Q: The target is a DUF6950 domain-containing protein: MRLWNRADGWAVALGCVVEKHNELPFQYGVSDCGQFAADAIEAVIGKDILKPYRLYRTKIGAARVLRKSGFLNLGALFAKHFKEGSLSLAMRGDIGVVDYQGELCAGVFTGTGFACKGENGIIFADYSQIERVFEVG

The starting nanobody, numbered sequentially, is: QWQLVESGGGLVQAGGSLRLSCTASGFTFEDNKMGWYRQTAGNEREWVAFIFSRGYPYYADSVKGRFTISRDNAKNTVYLQMNSLKPEDTAVYYCATYDVEDFEVYTYWGQGTPVTVSS

Structure prediction before any mutation:
Amino acid sequence: MRLWNRADGWAVALGCVVEKHNELPFQYGVSDCGQFAADAIEAVIGKDILKPYRLYRTKIGAARVLRKSGFLNLGALFAKHFKEGSLSLAMRGDIGVVDYQGELCAGVFTGTGFACKGENGIIFADYSQIERVFEVG
Amino acid sequence: QWQLVESGGGLVQAGGSLRLSCTASGFTFEDNKMGWYRQTAGNEREWVAFIFSRGYPYYADSVKGRFTISRDNAKNTVYLQMNSLKPEDTAVYYCATYDVEDFEVYTYWGQGTPVTVSS
Repeated sequence: MRLWNRADGWAVALGCVVEKHNELPFQYGVSDCGQFAADAIEAVIGKDILKPYRLYRTKIGAARVLRKSGFLNLGALFAKHFKEGSLSLAMRGDIGVVDYQGELCAGVFTGTGFACKGENGIIFADYSQIERVFEVG
Repeated sequence: QWQLVESGGGLVQAGGSLRLSCTASGFTFEDNKMGWYRQTAGNEREWVAFIFSRGYPYYADSVKGRFTISRDNAKNTVYLQMNSLKPEDTAVYYCATYDVEDFEVYTYWGQGTPVTVSS
């Protein structure tokens, strides 16, 4: 069993992030799945530790940021910063990676399910699609 | 040492305004979520507002439309502009921030600044 010190009010803060991204369209560098996950991480732990990886404006730009930083994909980036866990032990506020149409996308565990950034807001992915889980906090 | 210092509290009539400030010393907070909480006697601290590192503000329902949180990273200061104050807003107001080291989170609180709203 994992116990972490999370930021006070993290559950409320996470709810705020999900609600905001549910009102936003998908936009690389602003409100894509990586930006959503990084905002959720800040909600949970209180600091934007993924800030060095946020500066891009396109899909190709996002991939270049990962490569320049030494990462093959989002899963490798998350594995650098967080302990990898299992789906059966995942908690609200943890992050995961799904394979969506051949690409790895980030998502966040919530009380309603595994939230992912879709084109017009938040969608909830089937848990069978989750490939990796990372403990936040 | 990390310190947070709140100021700007006081006595104000209902319908009035106050601006609270919280200044950090010993660290810079540009990458940190900053929060305001309030506490009345005999109750747990209640969340009021967050401002995230990217400048996104969030508010408790009880203060939406009346309170505005903002940050000035150059001054290491977060503000809470409180308008249309009600007697129910009477509390000690605290700012909070967080430090993260090796997956451990440490919460830092200010000493608090009292706000009294009289009818």

A: All structures and binding effects here are computed, and would take experiments to confirm.

Q: Does F103G, in the binder's CDR3, help or hurt?

A: It is predicted to help, and this design becomes the parent. Glycine gives up the ring's contact with target W4, but binder E104 and the V105 backbone gain hydrogen bonds to target N5. A more flexible loop may settle better there.

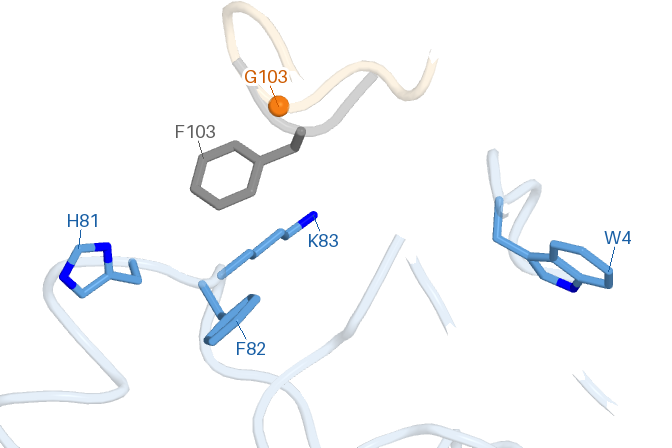
F103G is shown near target W4, with the old side chain gray, the new residue orange and target residues blue. These views use one predicted model apiece and draw its polar contacts as dashes; the description keeps to bonds found in a majority of the models.

Q: Does the V105L variant bind less or more avidly than the parent?

A: Far less avidly, by prediction. Leucine still lies against target N5 and R6 and reaches A7, but loses target I45 and the backbone hydrogen bond to N5. Its extra length may displace this stretch of CDR3.

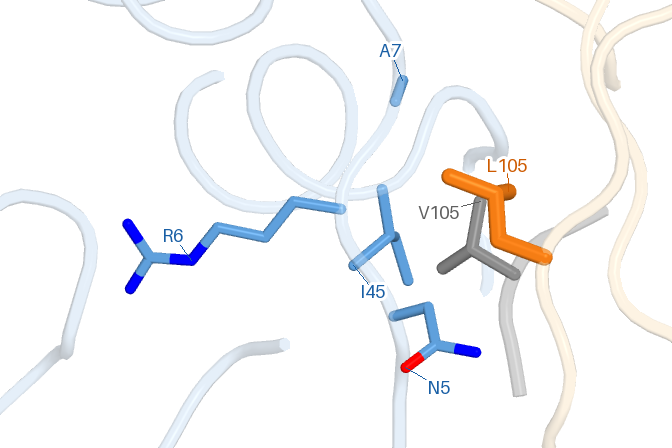
V105L is shown with target N5, R6, A7 and I45.

Q: Is R54W, in CDR2, deleterious to binding?

A: Yes, severely so in the model. The arginine forms a salt bridge with target D39 and a hydrogen bond to the target V30 backbone. Tryptophan instead rests against target K20 and D39, a charged patch that probably suits a bulky ring poorly.

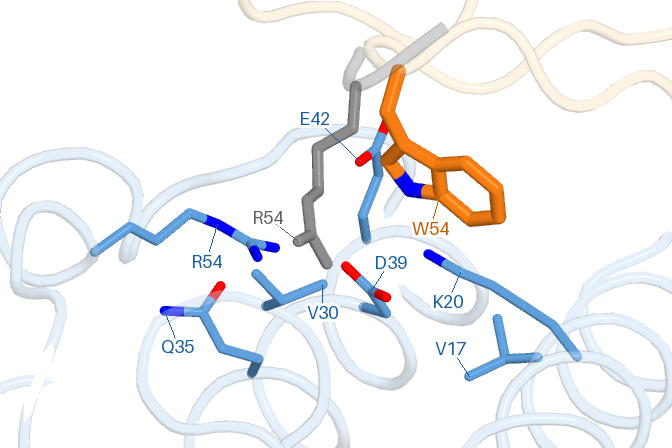
R54W is shown with target K20, V30 and D39.

Q: What verdict would you give F50Q, also in CDR2?

A: Unfavourable; predicted binding drops sharply. Glutamine trades the ring's packing against target G9 and A13 for a hydrogen bond to the target D8 backbone. These small residues seem to need a hydrophobic cover.

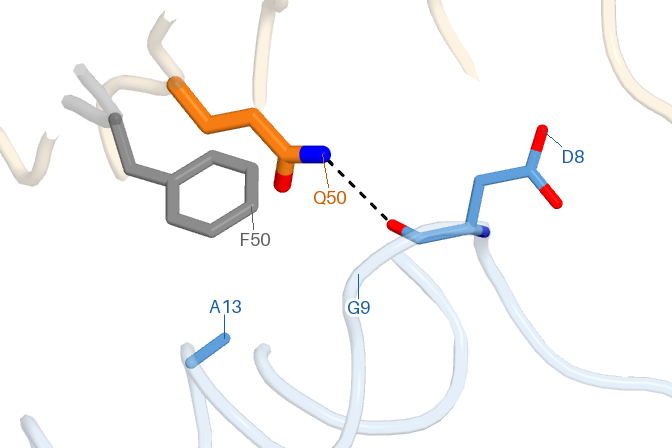
F50Q is shown with target D8, G9 and A13.

Q: Do F50L, R54W and V105F together help or hurt?

A: They hurt predicted binding badly. They alter the binder's contacts with target A13, D39 and N5 at once, and no reliable complex emerges to show what replaces them. R54W is already harmful alone, but the other changes' shares are unknown.

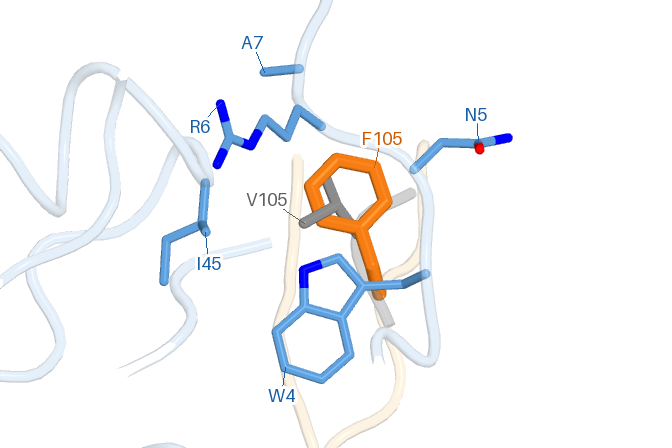
V105F is shown with target N5, R6 and I45.

Q: With F50L, R54F and Y58W, all in CDR2, is binding less or more avid?

A: Far less avid, as modelled. In the parent, binder Y58 leans on target C16 and K20, along the helix that binder F50 also touches. The variant's placement is too uncertain to blame any one change.

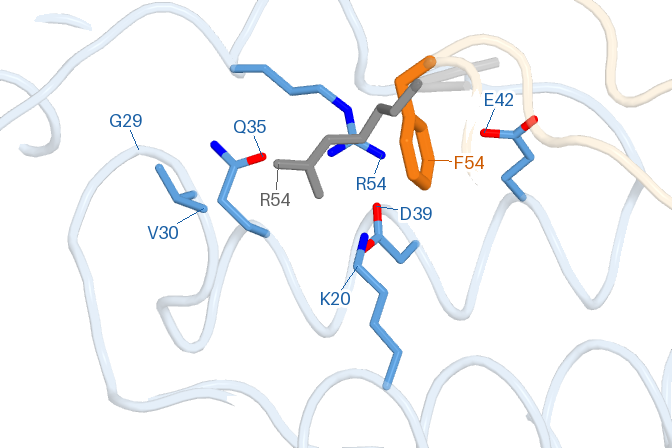
R54F is shown with target K20, V30 and D39.

Q: Is D31R, in CDR1, deleterious?

A: No, it is predicted to be neutral, and the parent stays. Binder positions 30 and 31 both lose salt bridges to target K51, and arginine sits near the positive target K47. The backbone hydrogen bond to target D48 survives, which suggests it matters more than charge here.

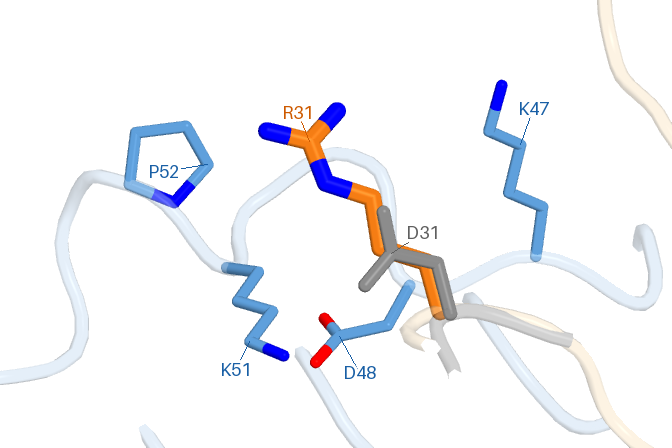
D31R is shown with target K47, D48 and K51.

Q: What is your verdict on R54T?

A: Favourable; computed binding goes up, and R54T joins F103G in the parent. Threonine gives up the bonds to target D39 and V30 and only grazes the target's own R54. Removing repulsion between the arginines, without adding tryptophan's bulk, may explain the gain. Binder Y58 also picks up target V17.

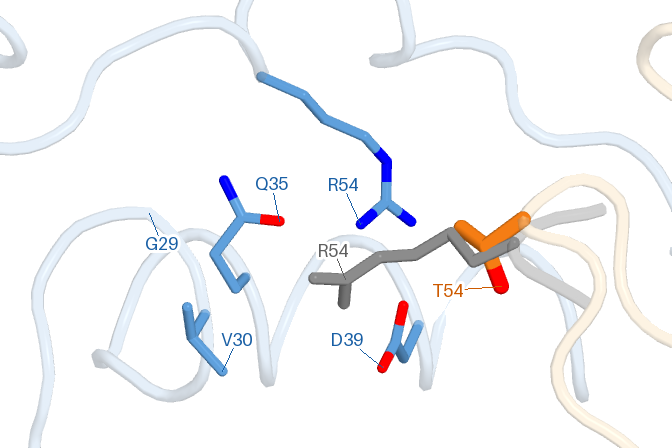
Binder R54T is shown with target V30, D39 and R54.

Q: Does Y58H help or hurt?

A: It hurts greatly in the prediction. Tyrosine spans target C16, V17 and K20, whereas histidine keeps only C16. In this setting, the smaller ring apparently covers too little of the helix.

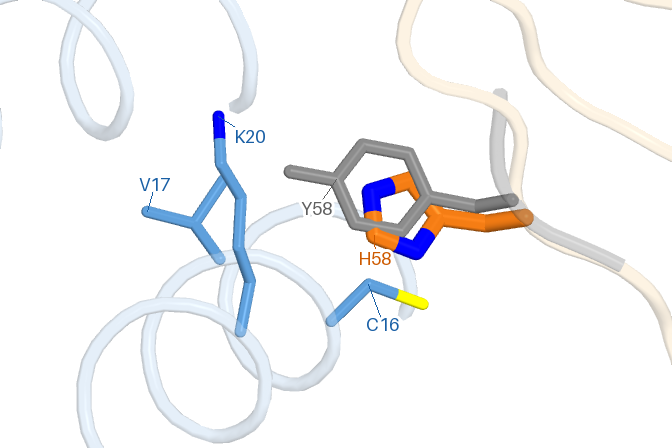
Y58H is shown with target C16, V17 and K20.

Q: Does the Y58R design bind less or more avidly?

A: It is expected to bind far less avidly. A flexible, positive side chain may be a poor substitute for a ring beside target K20, though there is no dependable pose to confirm that.

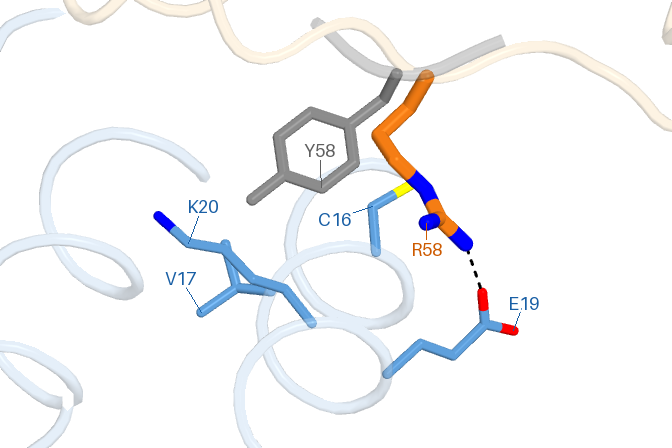
Y58R is shown with target C16, V17, E19 and K20.

Q: Is T107E, in CDR3, deleterious?

A: Yes, the predicted loss is large. Threonine just brushes target D8, so glutamate could bring like charges together. That remains an inference, since the variant cannot be placed with confidence.

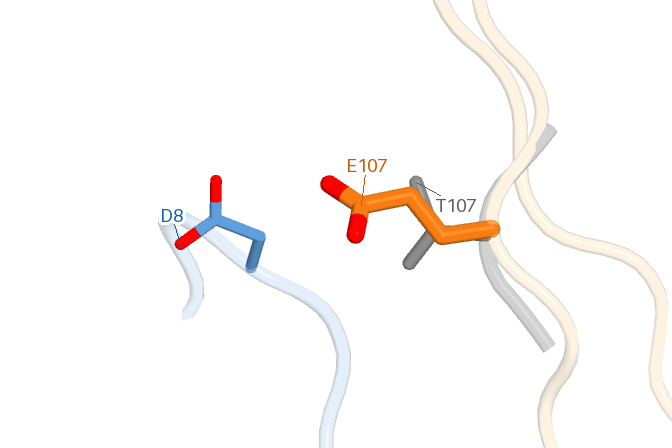
T107E is shown with target D8.

Q: How would you judge K33I, F50H and T107K, one in each CDR?

A: Unfavourable; modelled binding goes down. Binder K107 gains a salt bridge to target D8, but binder H50 loses the packing on target G9 and A13. Binder I33 keeps its backbone bond to target G46 while dropping the hydrogen bonds to target E42 and A43. The individual effects cannot be separated.

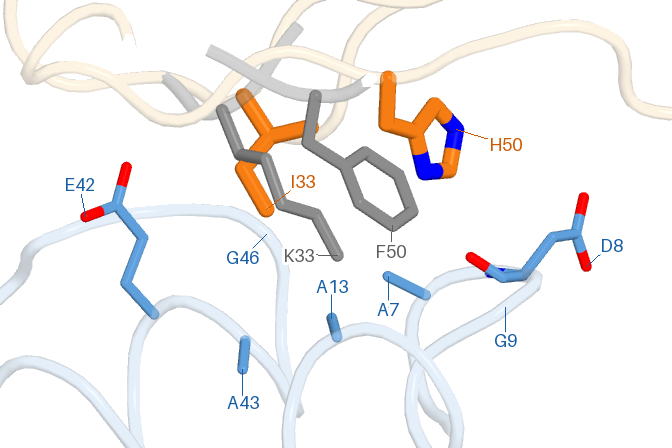
K33I and F50H are shown with target G9, A13, E42 and G46.

Q: Do D31E, F52D and V105A help or hurt?

A: They hurt heavily, by prediction, and leave no trustworthy pose. Binder F52, in CDR2, normally lies against target V17, E42 and A43, so aspartate might both remove packing and repel E42. Alanine also offers less surface to target I45, and any of the changes could contribute.

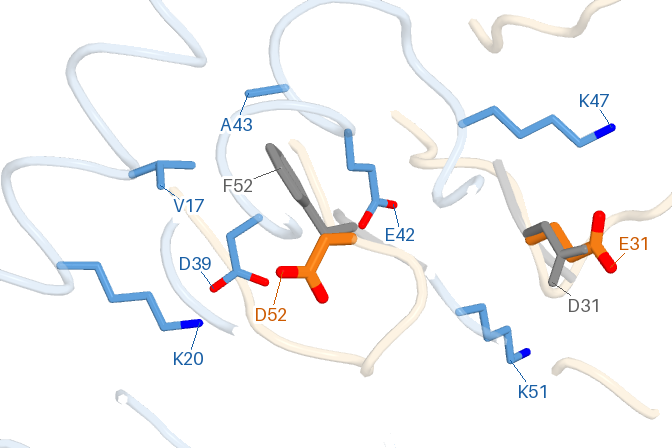
D31E and F52D are shown with target V17, E42, K47 and K51.

Q: With K33L, Y56S and Y58H, is binding less or more avid?

A: More avid in the model, and all three pass into the parent. Binder L33 loses the bond to target A43 but keeps its backbone bonds to target E42 and G46. Binder S56 still touches target K20, and binder H58 loses target V17 but holds both C16 and K20, unlike with Y58H alone. Elsewhere, binder F52 regains target A13, and binder T107 bonds to the target D8 backbone. Histidine's effect seems to depend on the accompanying changes, so the credit goes to the combination.

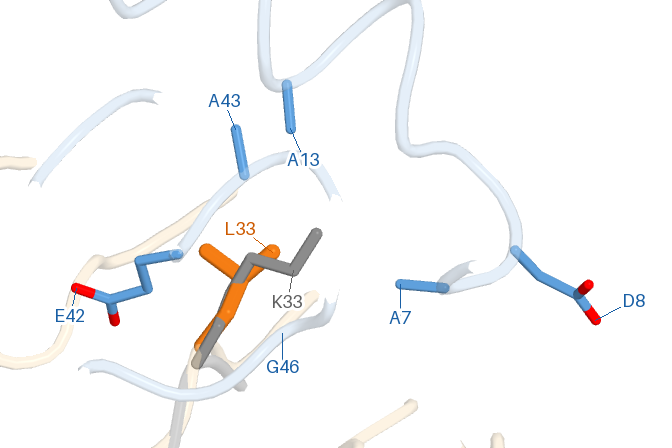
K33L is shown with target E42, A43 and G46.

Q: Is D102G deleterious?

A: No, it is computed to be neutral, and is not kept. Neither residue at this CDR3 position makes lasting contact with the target.

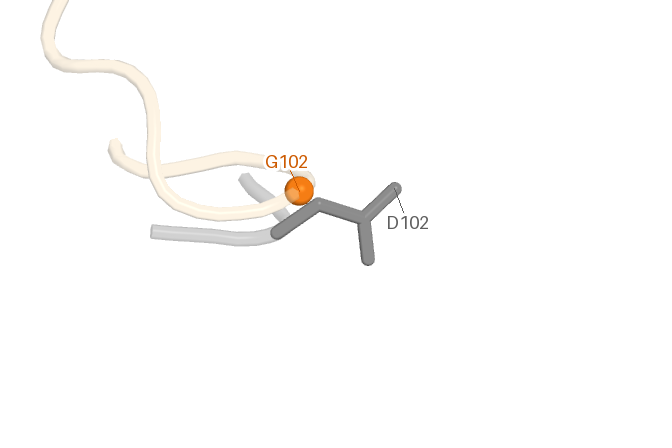
D102G is shown with no target residue close enough to draw.

Q: What verdict does P57T get?

A: Neutral; predicted binding is flat, and the parent stands. Its CDR2 neighbours touch target K20, but neither proline nor threonine engages the target consistently.

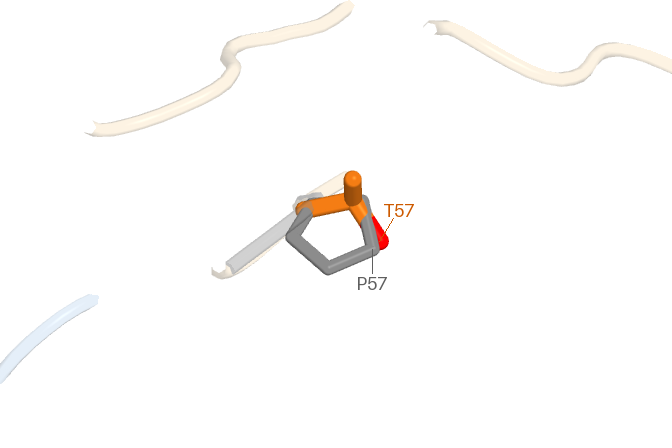
P57T is shown with no target residue close enough to draw.

Q: Does F50R help or hurt?

A: It hurts predicted binding severely. The parent's phenylalanine covers target V12 and A13. The variant has no convincing pose, but a charge on that nonpolar patch is plausibly costly, in line with F50Q.

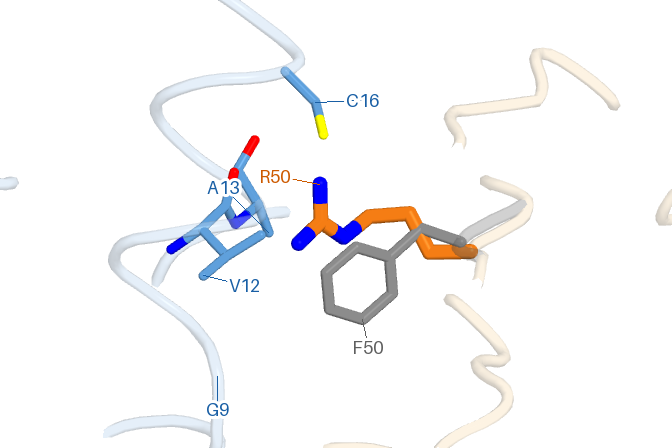
F50R is laid onto the parent's pose beside target G9, V12, A13 and C16.

Q: Which design is best overall?

A: The one carrying K33L, R54T, Y56S, Y58H and F103G. It has a confidently modelled interface and is predicted to bind far better than the start: QWQLVESGGGLVQAGGSLRLSCTASGFTFEDNLMGWYRQTAGNEREWVAFIFSTGSPHYADSVKGRFTISRDNAKNTVYLQMNSLKPEDTAVYYCATYDVEDGEVYTYWGQGTPVTVSS

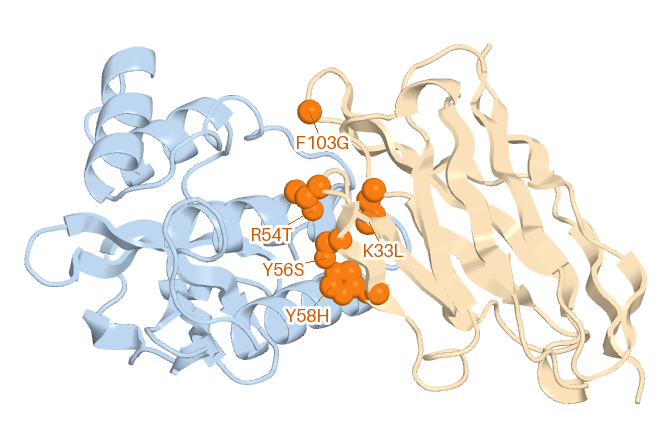
The whole complex shows the target in pale blue and the binder in pale orange, with changed side chains as orange spheres.

Q: What does this target want from a binder?

A: The predictions favour hydrophobic rings at binder W47, F50 and F52 over the target helix from V12 to V17, and a compact valine at binder 105 beside target N5 and I45. Binder Y37, Y98, T107 and W109 gather around target D8. Binder positions 31 and 33 hold target D48, E42 and G46 through their backbones, and appear to allow some variety of side chain.

They also favour glycine at binder 103, a small threonine at 54, and a ring at 58 that reaches both target C16 and K20: tyrosine, or histidine when accompanied by L33 and S56. On the binder, they argue against polar or charged residues at 50, bulky aromatics at 54, arginine at 58, leucine at 105 and glutamate at 107.